# Nanobody replacements at the MoaE surface

A loop tyrosine stood out at the binding site on molybdenum cofactor biosynthesis protein MoaE from Desulfurococcaceae, offering both an aromatic face and a hydroxyl group. All structures and binding effects described here were computed, and none was checked by experiment.

Target sequence: MKSFYYLQLPVVNVVVETRIATEAVDVNSIISKLTESSREGCGALVMFMGFVKGVVEGNEVRSLTYEAYESLAVKVMNDIANDLLKTFKVRDLIIIHRVGKLKPRDPTIYIFVTAPEREEAFKAAQLALERVKHEVPIFKLEERSDGSYWVVGDRRRIPSSRS

Starting nanobody: QVQLVESGGGLVQAGDSLRVSCAGSGFPFEISPMGWFRQAPGKEREFVASIIPPGHTKYADSVRGRFTISRDNAESMMYLQMNSLKPEDTAVYYCAAKDRPGKSWDTLSEFAYWGQGTQVTVSS

A model of the two together, with the target as the first chain:
């Protein structure tokens, strides 16, 4: 009887999306789409958005340039997403990382997770961010008022010697 | 000043193992894509293996499964473990590093810094 009902109902498809983007995304549009999962028993959405800092170590940040080995980056992000879907009771998972020259306040990374329960959504979102930071071949060059720096992890900066 | 210094080459017999090393200085080692290339007498320099932060590796088909590239960021060292060596592996092995992330990680022209090489000779 249940299979008969579900064969006739519109299906809200699971969204698993990992990609590199040059432009900011329409966050409200993504949220609106993902909350359709309410029909499938979801009641939580967690979003993380990173954005470019304006000041680092007392110096003005002028830009943060992201470069990636894009095909490999997308593959690694997709592997992360699939692993998290196996590990946590979550439904939808989106990871979008920007590339190009970004300015202070510009978004850099977006992570969206939906789940029936908020605890699983938070855990998956947190681990997604940690794994992207440590596993995805994305490189960032920070241009400050005092020079240019390669950013390693969250806090370590190495002066650029390319000029 | 950028320096890449290879060591560990030598003469071995077919089937033996050998590890070559590369010491890097004068550039941001930790975030630099690096690789091994080799050149046999009378042939063009060819890709062997590369490693890019945070640890992804790529291998030429001729060495896949036999060679392992690795790096130690704390010591600024890169290694190439070569197992099951064949006479066709005889070459000068070059350490190389890029000065920025690029579009590829196996293209010779994208590597900005080069060592002087270490000879590996595999006798039959």
């Amino acid at each position: 009887m249940k299979s008969f009902y579900y064969l006739q109902l519109p299906v809200v498809n699971v969204v698993v999306e990992t990609r590199i983007a040059t432009e900011a995304v329409d966050v409200n549009s993504i949220i609106s789409k993902l909350t359709e999962s309410s029909r499938e028993g979801c009641g939580a959405l967690v979003m993380f958005m990173g954005f470019v800092k304006g000041v680092v170590e007392g110096n003005e940040v002028r830009s943060l340039t992201y470069e990636a080995y894009e095909s490999l980056a997308v593959k690694v992000m997709n592997d992360i997403a699939n692993d998290l879907l196996k590990t946590f009771k979550v439904r939808d998972l989106i990871i979008i990382h920007r590339v190009g020259k970004l300015k202070p306040r510009d978004p850099t990374i977006y992570i969206f997770v939906t789940a029936p329960e908020r605890e699983e959504a938070f855990k998956a979102a947190q681990l997604a961010l940690e794994r992207v930071k440590h596993e995805v071949p994305i490189f960032k060059l920070e241009e400050r008022s005092d020079g240019s720096y390669w950013v390693v992890g969250d806090r370590r900066r190495i002066p650029s010697s390319r000029s | 000043q950028v320096q890449l210094v290879e060591s560990g080459g030598g003469l071995v017999q077919a089937g033996d193992s050998l590890r070559v090393s590369c010491a890097g200085s004068g550039f941001p080692f930790e975030i630099s894509p690096m690789g091994w290339f080799r050149q046999a007498p009378g042939k063009e320099r060819e890709f062997v293996a590369s490693i890019i932060p945070p640890g992804h590796t790529k291998y030429a088909d001729s060495v896949r499964g036999r060679f392992t590239i690795s790096r130690d960021n704390a010591e600024s060292m890169m290694y190439l473990q070569m197992n099951s060596l064949k006479p066709e592996d005889t070459a000068v092995y070059y350490c190389a590093a890029k000065d920025r992330p690029g579009k590829s990680w196996d293209t010779l022209s994208e590597f900005a810094y080069w060592g002087q090489g270490t000879q590996v000779t595999v006798s039959s």

Numbering ran sequentially along each chain, without an antibody scheme. The tyrosine, target Y69, initially met all three binder CDRs. The site also included helical L72, V76, H134 and E135, and strand residues E67, F139, W150 and V152. Each mutant was built from and compared with the working design, the best obtained up to that point.

## Mutant 1: I31->F and S104->V

Replacing I31 with F and S104 with V lowered predicted affinity. In CDR1, isoleucine had packed against target W150 and V152, whereas phenylalanine kept only V152. Position 104 still just grazed target Y69. Binder R100 picked up W150, but K98 lost its hydrogen bond to Y69 and W105 left target L72, suggesting an unfavorable rearrangement.

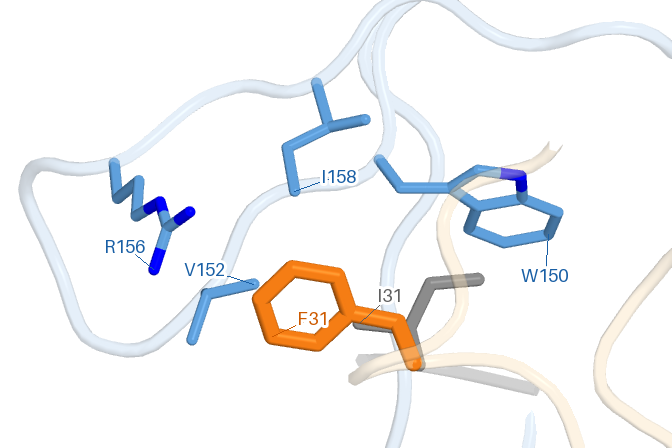
I31->F near target W150 and V152, with the old side chain gray, the new one orange and target residues blue. In every panel, a dashed line is a polar contact in that particular model; the description keeps to bonds found in a majority of the models.

## Mutant 2: P53->M

With P53->M in CDR2, predicted affinity was much lower. Proline had rested on target F139. Methionine lay against E135 and P137 instead, while binder P54 lost target H134 and E135. The flexible chain probably disturbed its neighbor without replacing the ring contact.

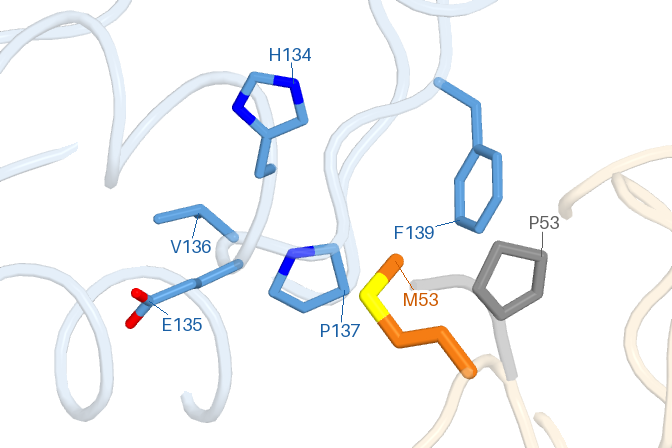
P53->M beside target H134, E135, P137 and F139.

## Mutant 3: E30->Y and I52->F

The E30->Y and I52->F mutant underperformed badly in silico. Binder E30 had touched target V152 and formed a salt bridge with R156, while I52 packed against target Y69. No reliable pose emerged, so crowding by either new ring remained conjecture.

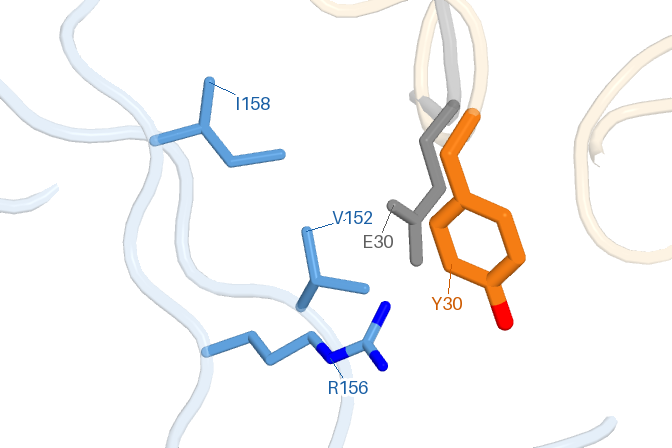
E30->Y near target V152, R156 and I158.

## Mutant 4: H56->Y

H56->Y left predicted affinity essentially unchanged. Like histidine, tyrosine packed against target L72 and V76 and hydrogen-bonded to the E135 backbone, although its P137 contact was missing. Either polar ring apparently suited this spot. The starting nanobody remained the working design.

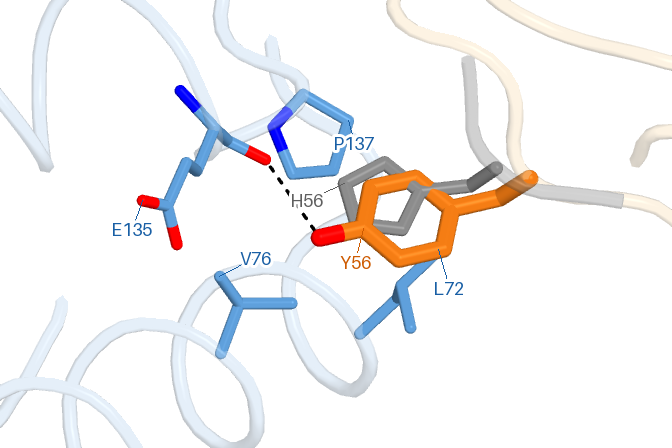
H56->Y among target L72, V76, E135 and P137.

## Mutant 5: P53->W and K103->R

Combining P53->W with K103->R raised predicted affinity. Tryptophan retained proline's contact with target F139 and extended to H134 and V152, while binder I52 gained target P137. Position 103 only brushed target Y69 before and after. The broad indole was the likelier contributor, though neither replacement was tested alone. Both were carried forward.

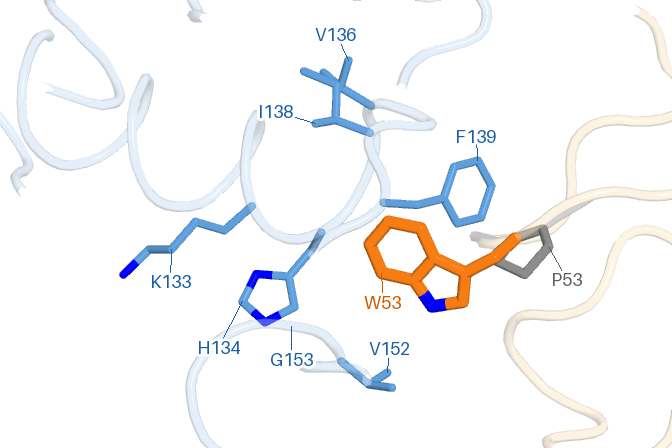
P53->W near target H134, F139 and V152.

## Mutant 6: W53->L and S104->T

Predicted affinity fell steeply with W53->L and S104->T. No dependable pose was obtained. Leucine may have been too small to span target H134, F139 and V152 as tryptophan had, but an effect of threonine, at a position previously marginal to target Y69, could not be excluded.

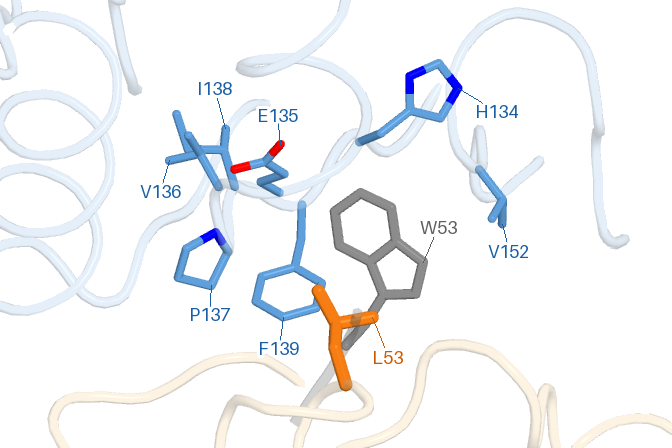
W53->L laid onto the earlier design's pose, near target H134, F139 and V152.

## Mutant 7: P54->N and G102->D

Together, P54->N and G102->D underperformed in silico. Binder N54 kept target E135 and hydrogen-bonded to the V136 backbone, but lost H134. In CDR3, the backbone hydrogen bond from G102 to target Y69 disappeared. Aspartate packed against target F139 and W150 with its charge close to E67, where repulsion plausibly contributed. Binder I31 also left W150.

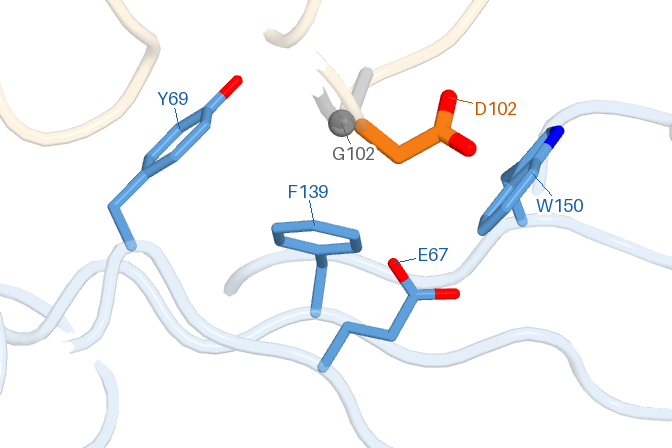
G102->D near target E67, Y69, F139 and W150, with the old binder laid onto the new pose.

## Mutant 8: H56->Y

In the design carrying W53 and R103, H56->Y made no appreciable difference to predicted affinity. Tyrosine preserved histidine's contacts with target L72, V76 and P137 and its backbone hydrogen bond to E135, adding packing there. Binder P54 lost target H134, perhaps offsetting that gain. Histidine was retained.

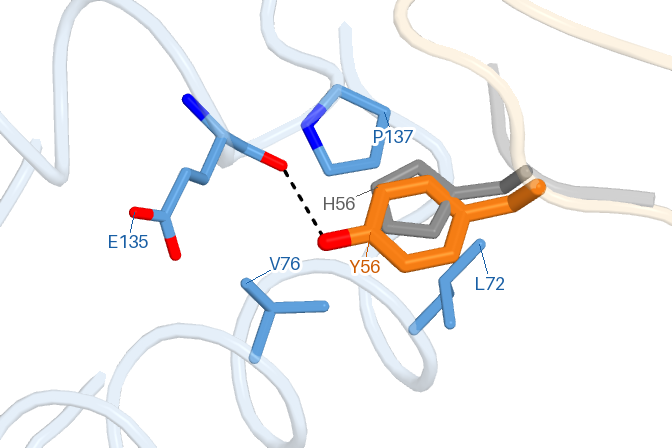
H56->Y beside target L72, V76, E135 and P137.

## Mutant 9: I31->V and I52->N

I31->V with I52->N gave far lower predicted affinity. The binder's isoleucines had covered target W150 from position 31, and Y69 and P137 from position 52. Shortening one and making the other polar presumably weakened hydrophobic packing, but the pose was too uncertain to show how.

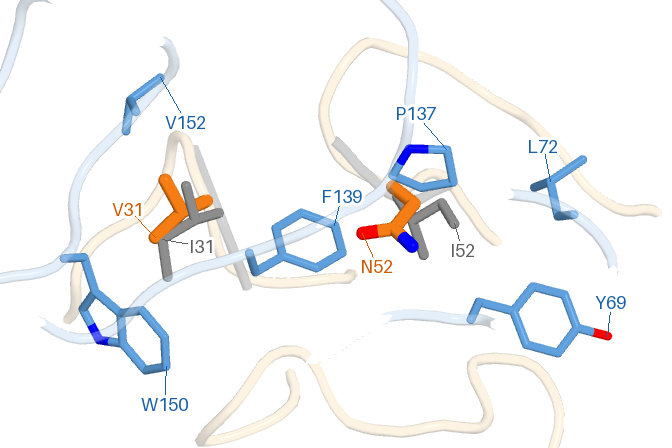
I31->V and I52->N near target Y69, P137, W150 and V152.

## Mutant 10: K98->Q

The K98->Q mutant outperformed the working design in silico and succeeded it. Lysine by then made only glancing contact with target Y69, as did glutamine, and binder I52 lost target P137. The contacts did not explain the gain, although removing a charge from the base of CDR3 might have helped.

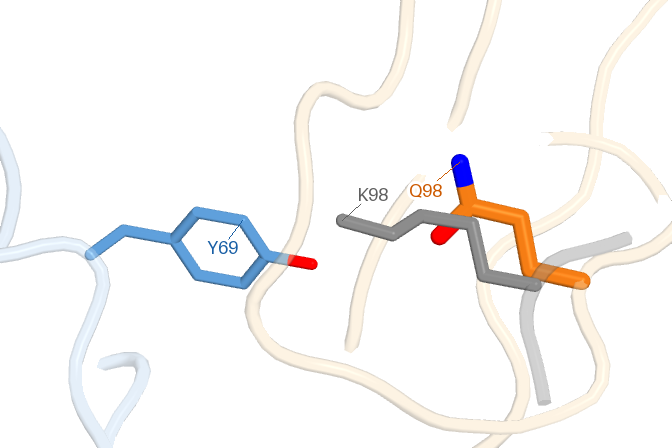
K98->Q beside target Y69.

## Mutant 11: E30->I

Predicted affinity held steady with E30->I. The salt bridge to target R156 gave way to nonpolar packing against V152 and I158, while binder I31 gained target V152 and W53 reached G153. The exchange seemed roughly even, and glutamate stayed.

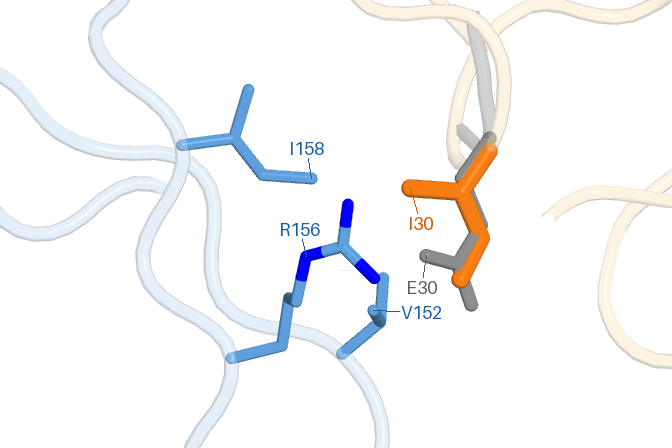
E30->I near target V152, R156 and I158.

## Mutant 12: I31->L and P101->W

Predicted affinity was lower after I31->L and P101->W. Leucine contacted target V152 and I158 instead of W150. Tryptophan kept proline's contacts with target F139 and W150, but neighboring binder R100 lost its salt bridge to target E67. Either loss could have accounted for the decline.

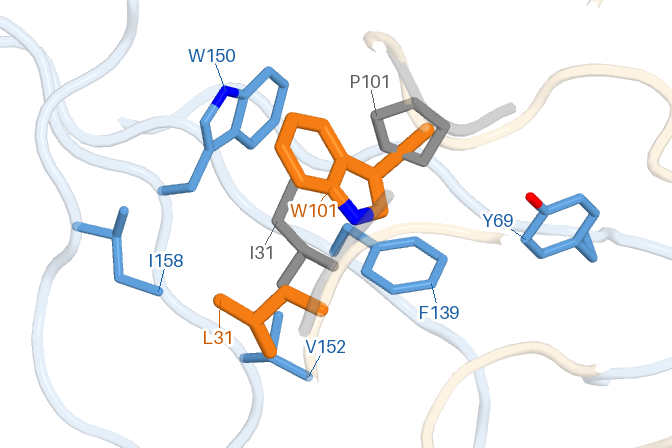
P101->W and I31->L near target F139, W150, V152 and I158.

## Mutant 13: E30->I and H56->Y

Paired, E30->I and H56->Y yielded higher predicted affinity, and both entered the working design. Binder I30 gave up the salt bridge to target R156 and only skimmed V152, R156 and I158, while Y56 reproduced histidine's contacts. Binder I31 gained target V152, and W53 gained H134 and P137. Each replacement had been neutral alone, so the pair may have acted by seating these other residues better.

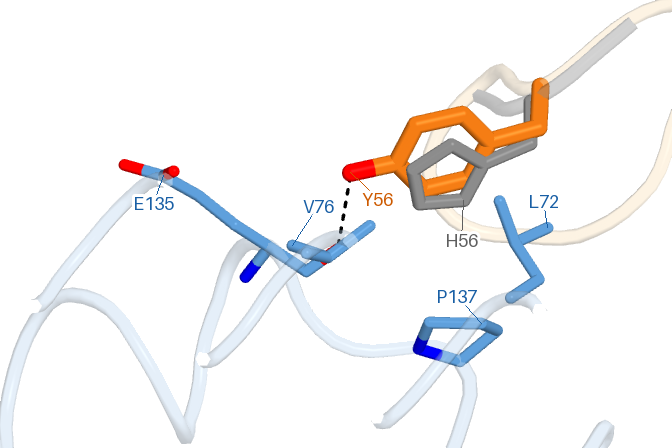
H56->Y against target L72, V76, E135 and P137.

## Mutant 14: P101->V

On its own, P101->V sharply reduced predicted affinity. Proline had packed against target Y69, F139 and W150. Valine kept Y69 and F139 but traded W150 for E67 and A68. A new hydrogen bond from binder Q98 to Y69 did not compensate. Proline probably both fitted this aromatic cluster and held CDR3 in shape.

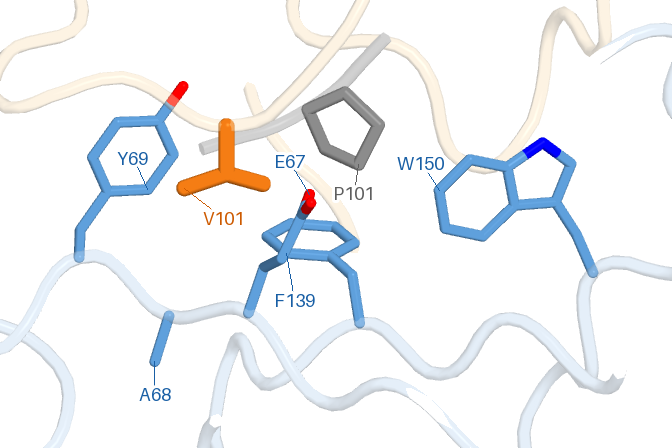
P101->V among target E67, A68, Y69, F139 and W150.

## Mutant 15: W105->Y

W105->Y performed on a par with the working design in silico. Both rings packed against target Y69, suggesting that the smaller aromatic sufficed. Tryptophan was kept.

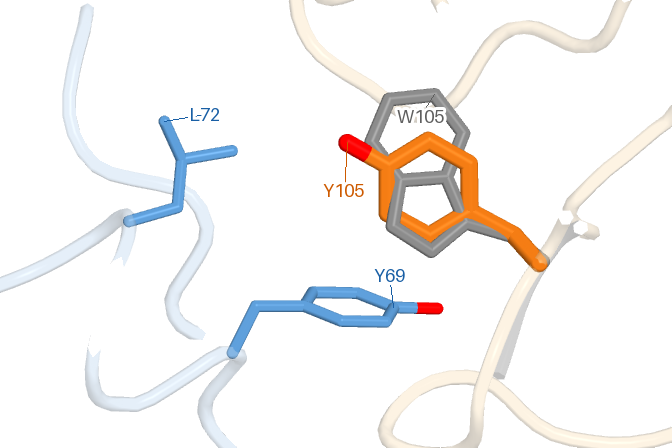
W105->Y near target Y69 and L72.

## Final design and target preferences

Mutant 13 was the best overall, carrying E30->I, P53->W, H56->Y, K98->Q and K103->R. Its interface was modeled with confidence, and its predicted affinity was far higher than that of the starting nanobody.

Final nanobody: QVQLVESGGGLVQAGDSLRVSCAGSGFPFIISPMGWFRQAPGKEREFVASIIWPGYTKYADSVRGRFTISRDNAESMMYLQMNSLKPEDTAVYYCAAQDRPGRSWDTLSEFAYWGQGTQVTVSS

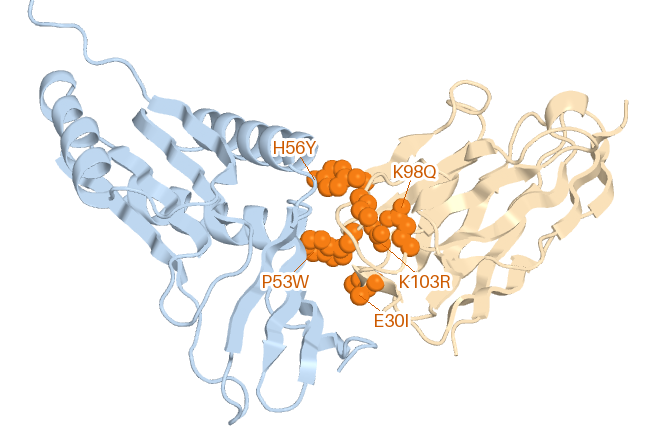
The final complex, with the target pale blue, the binder pale orange and side chains differing from the start as orange spheres.

The predictions favored close packing over the target's aromatic residues. Binder I31 and P101 covered target F139 and W150, while I52, P101 and W105 gathered around Y69, with tyrosine equally acceptable at 105. At binder position 53 they favored tryptophan, spanning target H134, P137, F139, V152 and G153, beside P54 on target E135.

The preferred polar features were a ring at binder position 56 that could cover target L72 and V76 while hydrogen-bonding to the E135 backbone, binder R100 paired with target E67, and G102 offering its backbone to target Y69. The salt bridge to target R156 was dispensable, and glutamine was preferred to lysine at binder position 98.

The predictions most clearly disfavored methionine at binder position 53 and valine at 101. With less certainty, because the replacements came in pairs, they also argued against changing the isoleucines at 31 and 52, placing leucine at 53, or putting an acidic side chain at 102 beside target E67.